User: The target is an FkbM family methyltransferase from Opitutaceae.

Target sequence: MARSFRTKIKALANALLAPAGLSLQLKRDVFDMDGLLARAASRGIKPSTVIDIGASNGCWSQLAHRHFPSAHFVLFEPLAERVTELADLARSHGFQHVAAAAGAEVGEITFAVEGNLDGSGVAATGSAGTRSVPMETIDHVVAAHELTGPYVLKLDTHGHELPILEGATAMLPQTDLLIVEAYNFELQPGCLRFHELCAWLEARGLRCCDLADPMRRPTDGALWQMDLAFAPTTSPLFTSDAYR

Starting minibinder: SSEEEDKELVERLLAEREAEYEEAIKKFPEVSMKFHKQMKQLRYAKGDVALFKKQLKEVKKDLKAYLEEEEAKAKQ

Folding the sequences together gives this model.
């Protein structure tokens, strides 16, 4: 009844739109992050802690909180311009803010700042438009704040993923879902392309299981980037190669 | 408004933003990665109308600033 009803509504809507050359597609056919998180939760992923690296204004964490409402959320965001929004989230959602970039060691790192802030990321020392920000390892923060697994970990750091993962060696074995913004091109010297990242993570016990938000570059339509999700190689997802 | 009316409003506003980004990308292809990130952030909020409207206001301000800056560069 419900599936047949929705199919009939979609067909009716498309019939009404056809004279204008329009059509309607159901949202569940879109590779979006909400669907990715819903599928993870439906498979029984129940983290104690969700760690959001490069959290910006916390919008991803607010979405993820709807899927993991019992988890403790820890948001890494080094930019002072985000402090007010993240303080509001601490009051409204109990989210914890770490005012640092994540990396391979504790210290400071050069960070490029863009006008709208959302494209900010780790940059070469001495580049124009940069500042120094505190750097933490995920493992040090986990120990210092007595955080516990299972973890969900989100990386959106524009090519700084390997140093971050090197700083997470102790916690990664307790990570049930890792989401990484991955690229089909080398953004900076030494950055892995998505297939290389998949191999690197699988050697460390994390296998690709989902994707969201693919993007084509405008010049030729080639795959530019997407968010990739990884689960433990021991996950029930990987016990059978059968399609059905 | 009803939950269904809010959902329809969000979907319409998303479609309008996608069309505006497609026009901006035709004129200034180099900004497409930034606009992709902004559309992701809007989609994260689509299940919460109040959050979506707040996010939409911020994205519209940023897009306007980008287009003004890029138009100024093109007139040099």
């Amino acid at each position: 009844m419900a599936r047949s009803f929705r199919t009939k509504i979609k067909a009716l809507a498309n019939a009404l739109l056809a004279p204008a050359g329009l059509s309607l597609q159901l949202k569940r056919d879109v590779f979006d992050m909400d669907g990715l998180l819903a599928r993870a939760a439906s498979r029984g992923i129940k983290p104690s802690t969700v760690i959001d690296i490069g959290a910006s204004n916390g919008c991803w964490s607010q979405l993820a909180h709807r899927h993991f409402p019992s988890a403790h959320f820890v948001l890494f965001e080094p930019l002072a311009e985000r402090v007010t929004e993240l303080a509001d989230l601490a009051r409204s959602h109990g989210f914890q803010h770490v005012a640092a970039a994540a990396g391979a060691e504790v210290g400071e790192i050069t960070f490029a700042v863009e006008g709208n802030l959302d494209g900010s990321g780790v940059a070469a020392t001495g580049s124009a438009g940069t500042r120094s920000v505190p750097m933490e390892t995920i493992d040090h923060v986990v120990a210092a704040h007595e955080l516990t697994g299972p973890y969900v970990l989100k990386l959106d750091t524009h090519g700084h993923e390997l140093p971050i993962l090197e700083g997470a060696t102790a916690m990664l074995p307790q990570t049930d879902l890792l989401i990484v913004e991955a690229y089909n091109f080398e953004l900076q010297p030494g950055c892995l392309r998505f297939h290389e990242l998949c191999a690197w993570l699988e050697a460390r016990g994390l296998r690709c299981c989902d994707l969201a938000d693919p993007m084509r570059r405008p010049t030729d339509g080639a795959l530019w980037q997407m968010d990739l999700a990884f689960a433990p190689t021991t996950s029930p997802l990987f016990t059978s190669d059968a399609y059905r | 408004s009803s939950e269904e009316e809010d959902k329809e409003l969000v979907e319409r506003l998303l479609a309008e933003r996608e069309a505006e980004y497609e026009e901006a990308i035709k004129k200034f292809p180099e900004v497409s990665m930034k606009f992709h990130k902004q559309m992701k952030q809007l989609r994260y909020a689509k299940g919460d109308v109040a959050l979506f409207k707040k996010q939409l206001k911020e994205v519209k301000k940023d897009l306007k600033a980008y287009l003004e800056e890029e138009e100024a560069k093109a007139k040099q």

Every structure and binding outcome here is a prediction, and nothing has been measured.

The first round is P29W, in the binder's second helix, where Pro29 rests against target Pro218. What happens?

Reply: Predicted affinity decreases sharply, and no reliable bound arrangement emerges. The bulky indole may not fit where the compact proline ring sits, or the helix may depend on proline's constrained backbone.

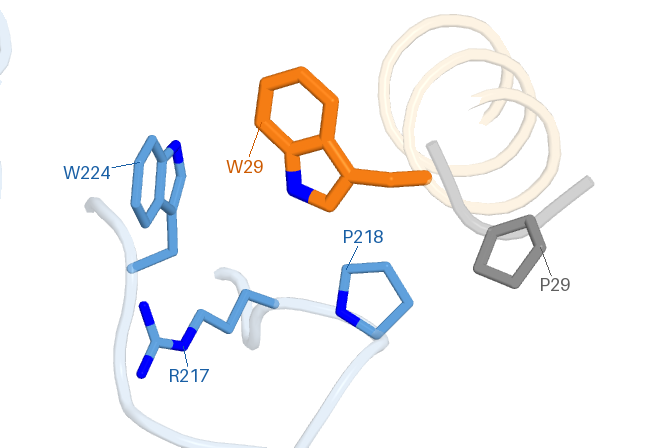
P29W is shown near target Arg217, Pro218 and Trp224, with the old side chain gray, the new one orange and target residues blue. In every panel, a dashed line is a polar contact in that particular model; the text follows the consensus of the predictions, so the two can differ.

User: What about D62N, in the third helix? Asp62 lies against target Asn116.

Reply: Predicted affinity increases, making this the best design so far. Asn62 only grazes target Gly115 and Asn116. Elsewhere, binder Ile25 meets target Pro218, binder His36 meets target Gln225, and binder Gln38 replaces Gln41 in hydrogen bonding to target Asp118. Removing a negative charge near a loop bearing target Glu114 and Asp118 may help the binder settle.

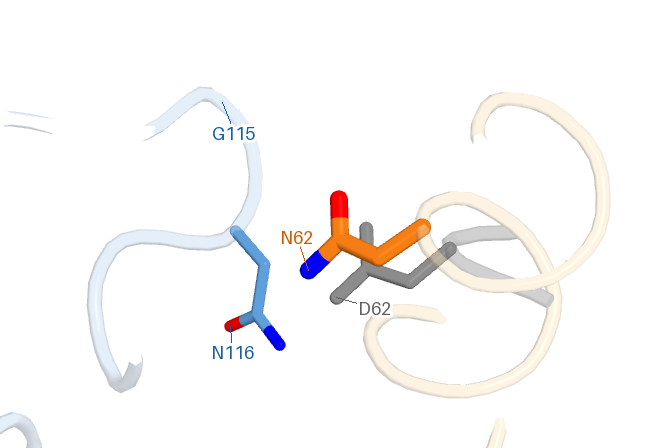
D62N is shown beside target Gly115 and Asn116.

User: With Asn62 kept, what does Y44I do? Tyr44, in the second helix, nestles against the target's Met33, Cys59, Trp60 and Leu63.

Reply: There is a large decrease in predicted affinity, with no dependable placement of the binder. Isoleucine is hydrophobic too, but it is short and branched, and probably cannot cover this patch as a broad aromatic ring does.

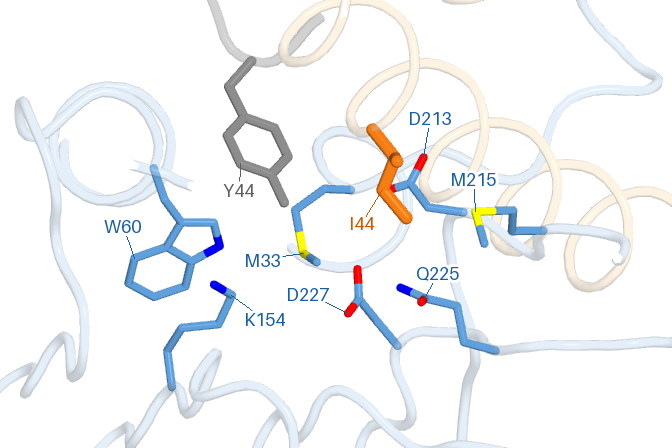
Y44I, overlaid on the earlier design's pose, is shown with target Met33, Trp60, Lys154, Asp213, Met215, Gln225 and Asp227.

User: And Y21M? Tyr21, in the first helix, makes no consistent contact with the target.

Reply: This mutation increases predicted affinity and joins D62N in the best design so far. Met21 makes no consistent contact either, though binder Arg43 gains a salt bridge to target Asp213. The effect is presumably indirect, perhaps through how the binder's helices pack together.

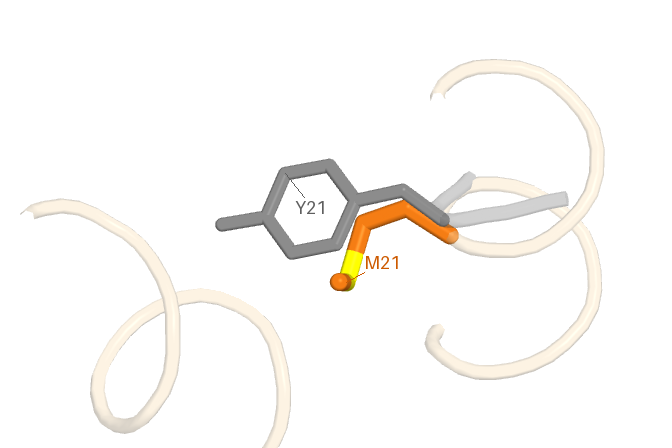
Y21M is shown with no target residue close enough to draw.

User: How does Q41K fare? Gln41, in the second helix, hydrogen bonds to target Ser56 and leans on Cys59.

Reply: Predicted affinity decreases. Lys41 keeps those contacts and adds a hydrogen bond to target Asn57 and a salt bridge to Asp118, but it also approaches the positive Arg82. Binder Gln38 loses contacts with target Asn116 and Asp118, and binder Lys40 loses its salt bridge to target Asp156. Repulsion and disrupted neighbors plausibly outweigh the additions.

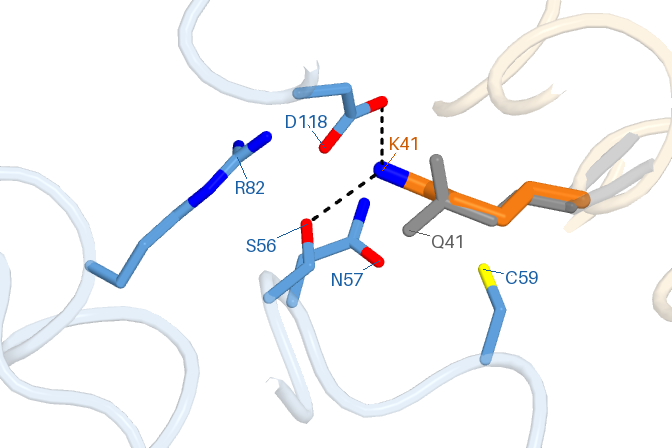
Q41K is shown among target Ser56, Asn57, Cys59, Arg82 and Asp118.

User: Gln55, in the third helix, hydrogen bonds to target Asn57. What comes of Q55N?

Reply: Predicted affinity is essentially unchanged, so Gln55 stays. The shorter amide still bonds to Asn57, which may be what matters here, although binder Gln38 and Gln41 lose their hydrogen bonds to target Asn116 and Ser56, respectively.

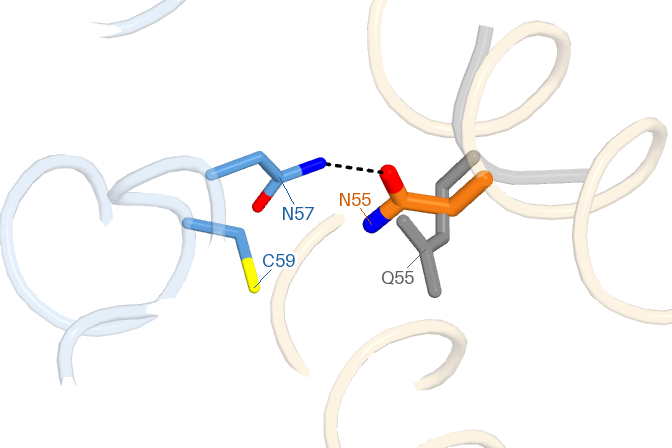
Q55N is shown next to target Asn57 and Cys59.

User: What if that same Gln55, bonded to target Asn57, takes the mutation Q55Y?

Reply: The result is a decrease in predicted affinity. Tyr55 lies against target Asn57 and Cys59 without the hydrogen bond. Binder His36 also loses contact with target Gln225, and binder Gln38 with target Asn116 and Asp118. Taken with the asparagine result, this suggests the site prefers an amide to a large ring.

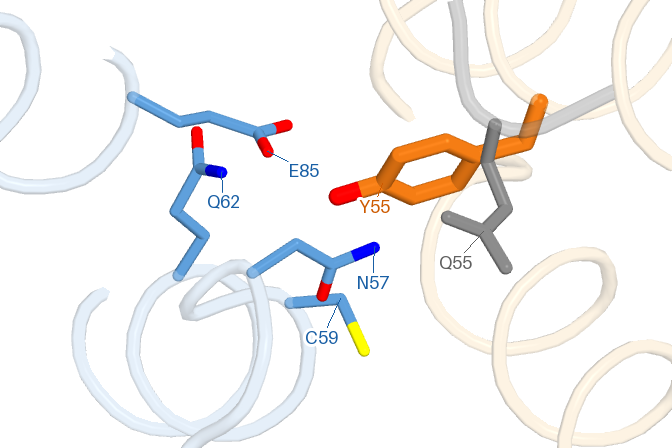
Q55Y is shown with target Asn57, Cys59, Gln62 and Glu85.

User: What about I25V, in the first helix? Ile25 touches target Pro218.

Reply: Predicted affinity holds steady, and Ile25 is retained. Valine still reaches Pro218, so isoleucine's extra carbon seems dispensable.

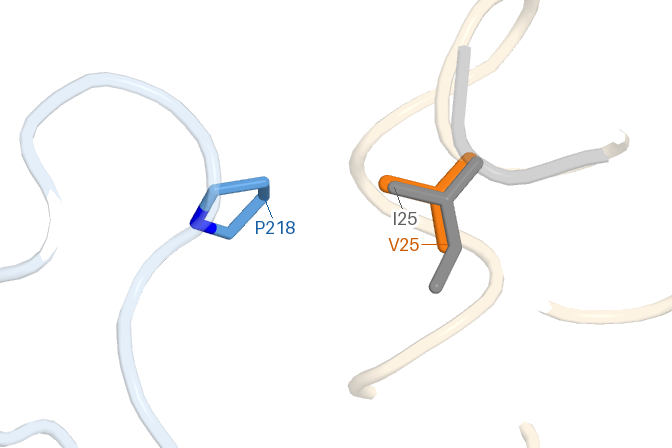
I25V is shown beside target Pro218.

User: Phe35, in the second helix, only brushes target Asn116. What does F35N do?

Reply: It decreases predicted affinity greatly. Asn35 has no consistent target contact, and binder Lys40 loses its salt bridge to target Asp156. Phenylalanine's faint contact hardly explains so large an effect. The ring may support the binder's own fold, and asparagine is also a poorer helix former.

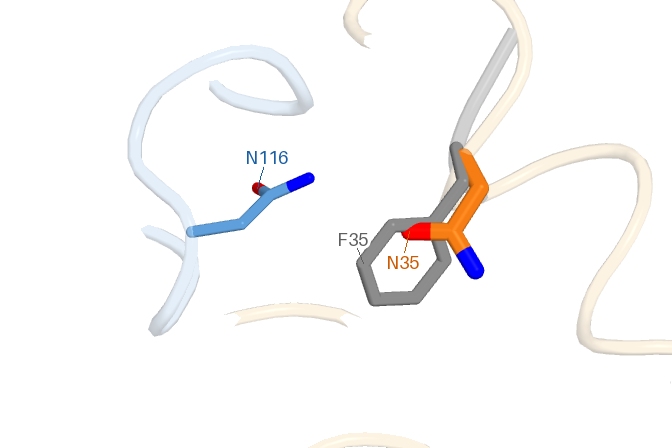
F35N is shown near target Asn116.

User: How about M33F in the same helix? The binder's Met33 sits against target Trp224.

Reply: Predicted affinity stays about level, so methionine remains. Phe33 touches target Leu187 and Met215 as well as Trp224. This greasy patch appears to accept either hydrophobic side chain without rewarding the wider contact.

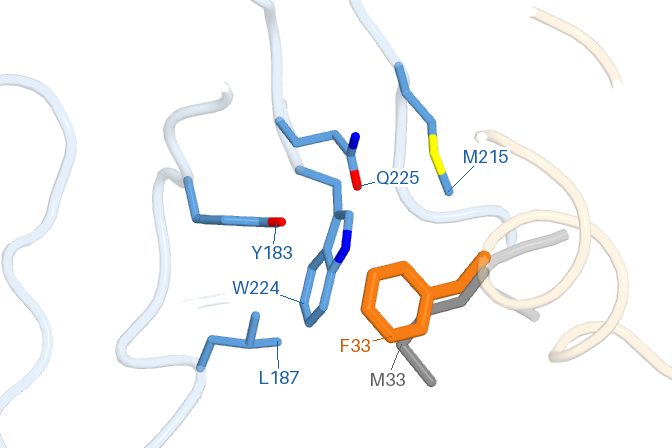
M33F is shown with target Tyr183, Leu187, Met215, Trp224 and Gln225.

User: What happens with G47Q? Gly47, in the loop between the second and third helices, just skims target Arg66.

Reply: Predicted affinity decreases steeply, and the complex has no trustworthy predicted arrangement. Glycine can adopt backbone angles that other residues disfavor, so glutamine may distort the turn, or simply lack room.

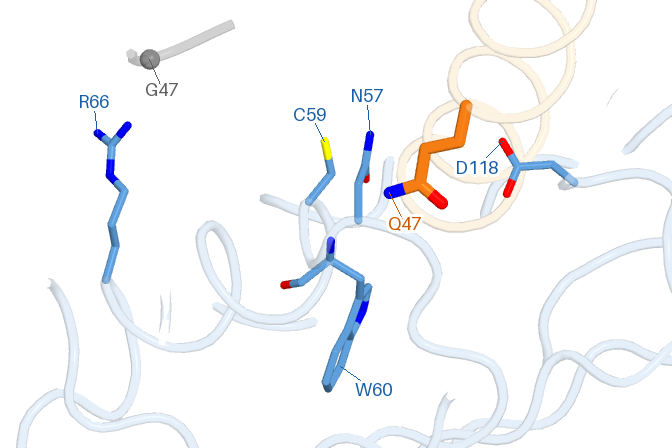
G47Q, overlaid on the earlier design's pose, is shown with target Asn57, Cys59, Trp60, Arg66 and Asp118.

User: Ser32, in the second helix, lightly touches target Met215 and Pro218. What does S32G change?

Reply: Predicted affinity hardly moves, and serine stays. Gly32 just grazes Met215, suggesting that the serine side chain contributes little. New contacts appear elsewhere, including a salt bridge from binder Lys34 to target Glu114, but bring no net benefit.

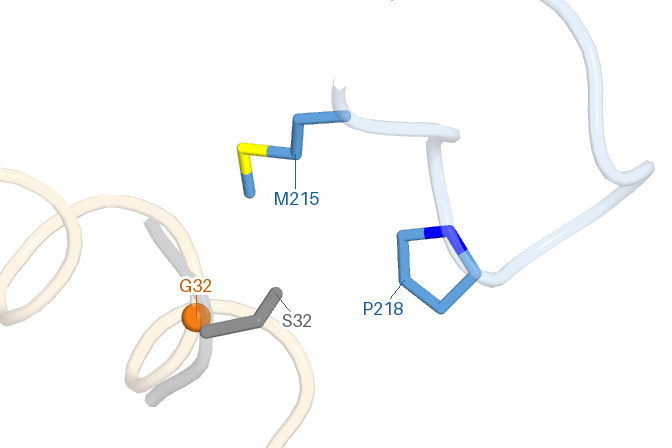
S32G is shown near target Met215 and Pro218.

User: And S32W, replacing that same serine at the edge of target Met215 and Pro218?

Reply: Here predicted affinity decreases. Trp32 presses against target Met215 and Trp224, and the salt bridge to target Glu114 appears again. However, binder Pro29, Lys37 and Lys40 lose their packing against target Pro218, Asp156 and Asp213, respectively. Since glycine is tolerated, the likely problem is bulk shifting the helix out of place.

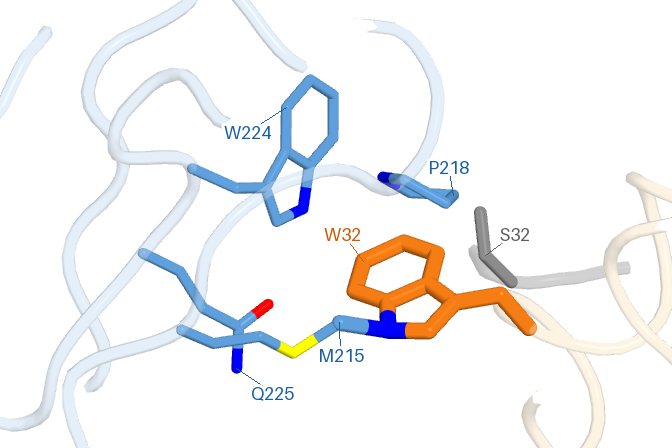
S32W is shown with target Met215, Pro218, Trp224 and Gln225.

User: What about R43L? Arg43, in the second helix, forms a salt bridge with target Asp213.

Reply: The mutation decreases predicted affinity. Leu43 makes only glancing contact with target Arg28 and Asp213, and binder Lys40 loses its salt bridge to target Asp156. Binder Glu11 and Leu14 pick up contacts with target Arg28, but these apparently cannot make up for the lost charge pairs.

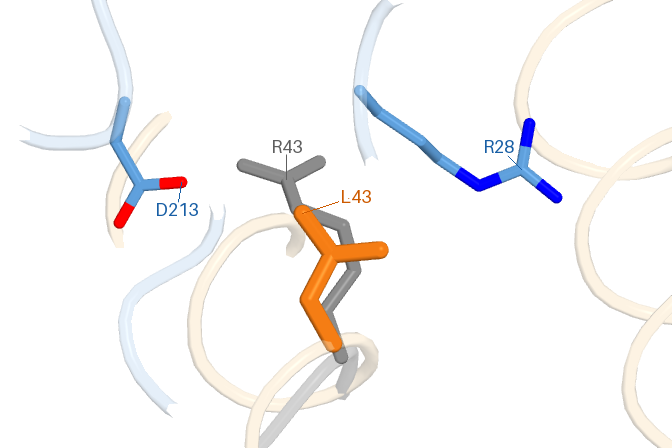
R43L is shown beside target Arg28 and Asp213.

User: His36, in the same helix, lies against target Met215 and Gln225 and hydrogen bonds to the latter. How does H36N do?

Reply: Predicted affinity is much the same, so histidine stays. Asn36 keeps only the Met215 contact. Binder Asn62 parts from target Asn116, while binder Lys34 gains a salt bridge to target Glu114. The bond to Gln225 seems either expendable or offset.

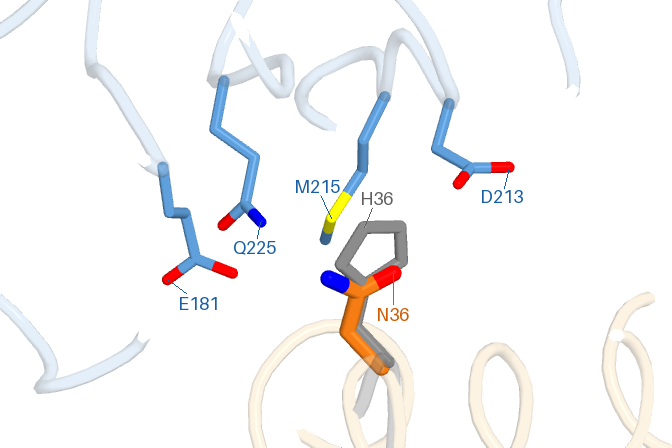
H36N is shown with target Glu181, Asp213, Met215 and Gln225.

User: Which design is best overall?

Reply: The one carrying D62N and Y21M, which has higher predicted affinity than the start and a confidently modelled interface.

Final sequence: SSEEEDKELVERLLAEREAEMEEAIKKFPEVSMKFHKQMKQLRYAKGDVALFKKQLKEVKKNLKAYLEEEEAKAKQ

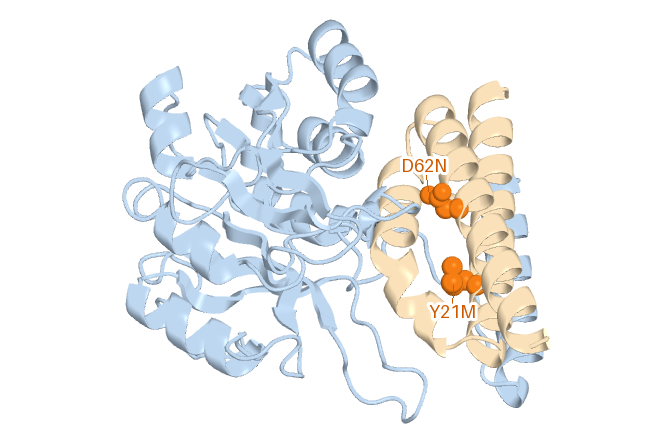
The final complex is shown with the target pale blue, the binder pale orange and the side chains that differ from the start as orange spheres.

User: What does this target want from a binder?

Reply: The predictions favor an interface built around the binder's second helix, with aromatic Tyr44 on the target's Met33, Cys59, Trp60 and Leu63. Near the other end, compact Pro29 and an aliphatic residue at 25 meet target Pro218, and methionine or phenylalanine at 33 covers target Trp224.

Between these patches, positive side chains suit the target's acids. Binder Arg43 pairs with Asp213, and binder Lys40 with Asp156, Glu181 and Asp227. Binder Lys37 lies against target Asp118 and Asp156, though neither lysine is tested by mutation.

Neutral amides suit the target's polar loops: binder Gln38 and Asn62 by Asn116, Gln41 by Ser56, and glutamine or asparagine at 55 by Asn57. Binder position 36 accepts histidine or asparagine. Gly47, Phe35 and Met21 are favored despite little direct contact, possibly for shaping the binder.

The predictions disfavor large rings at binder positions 29, 32 and 55, lysine at 41, aspartate at 62, and giving up the ring at 44 or the charge at 43. Extra contacts alone do not reliably increase predicted affinity, especially when they come at the expense of existing ones.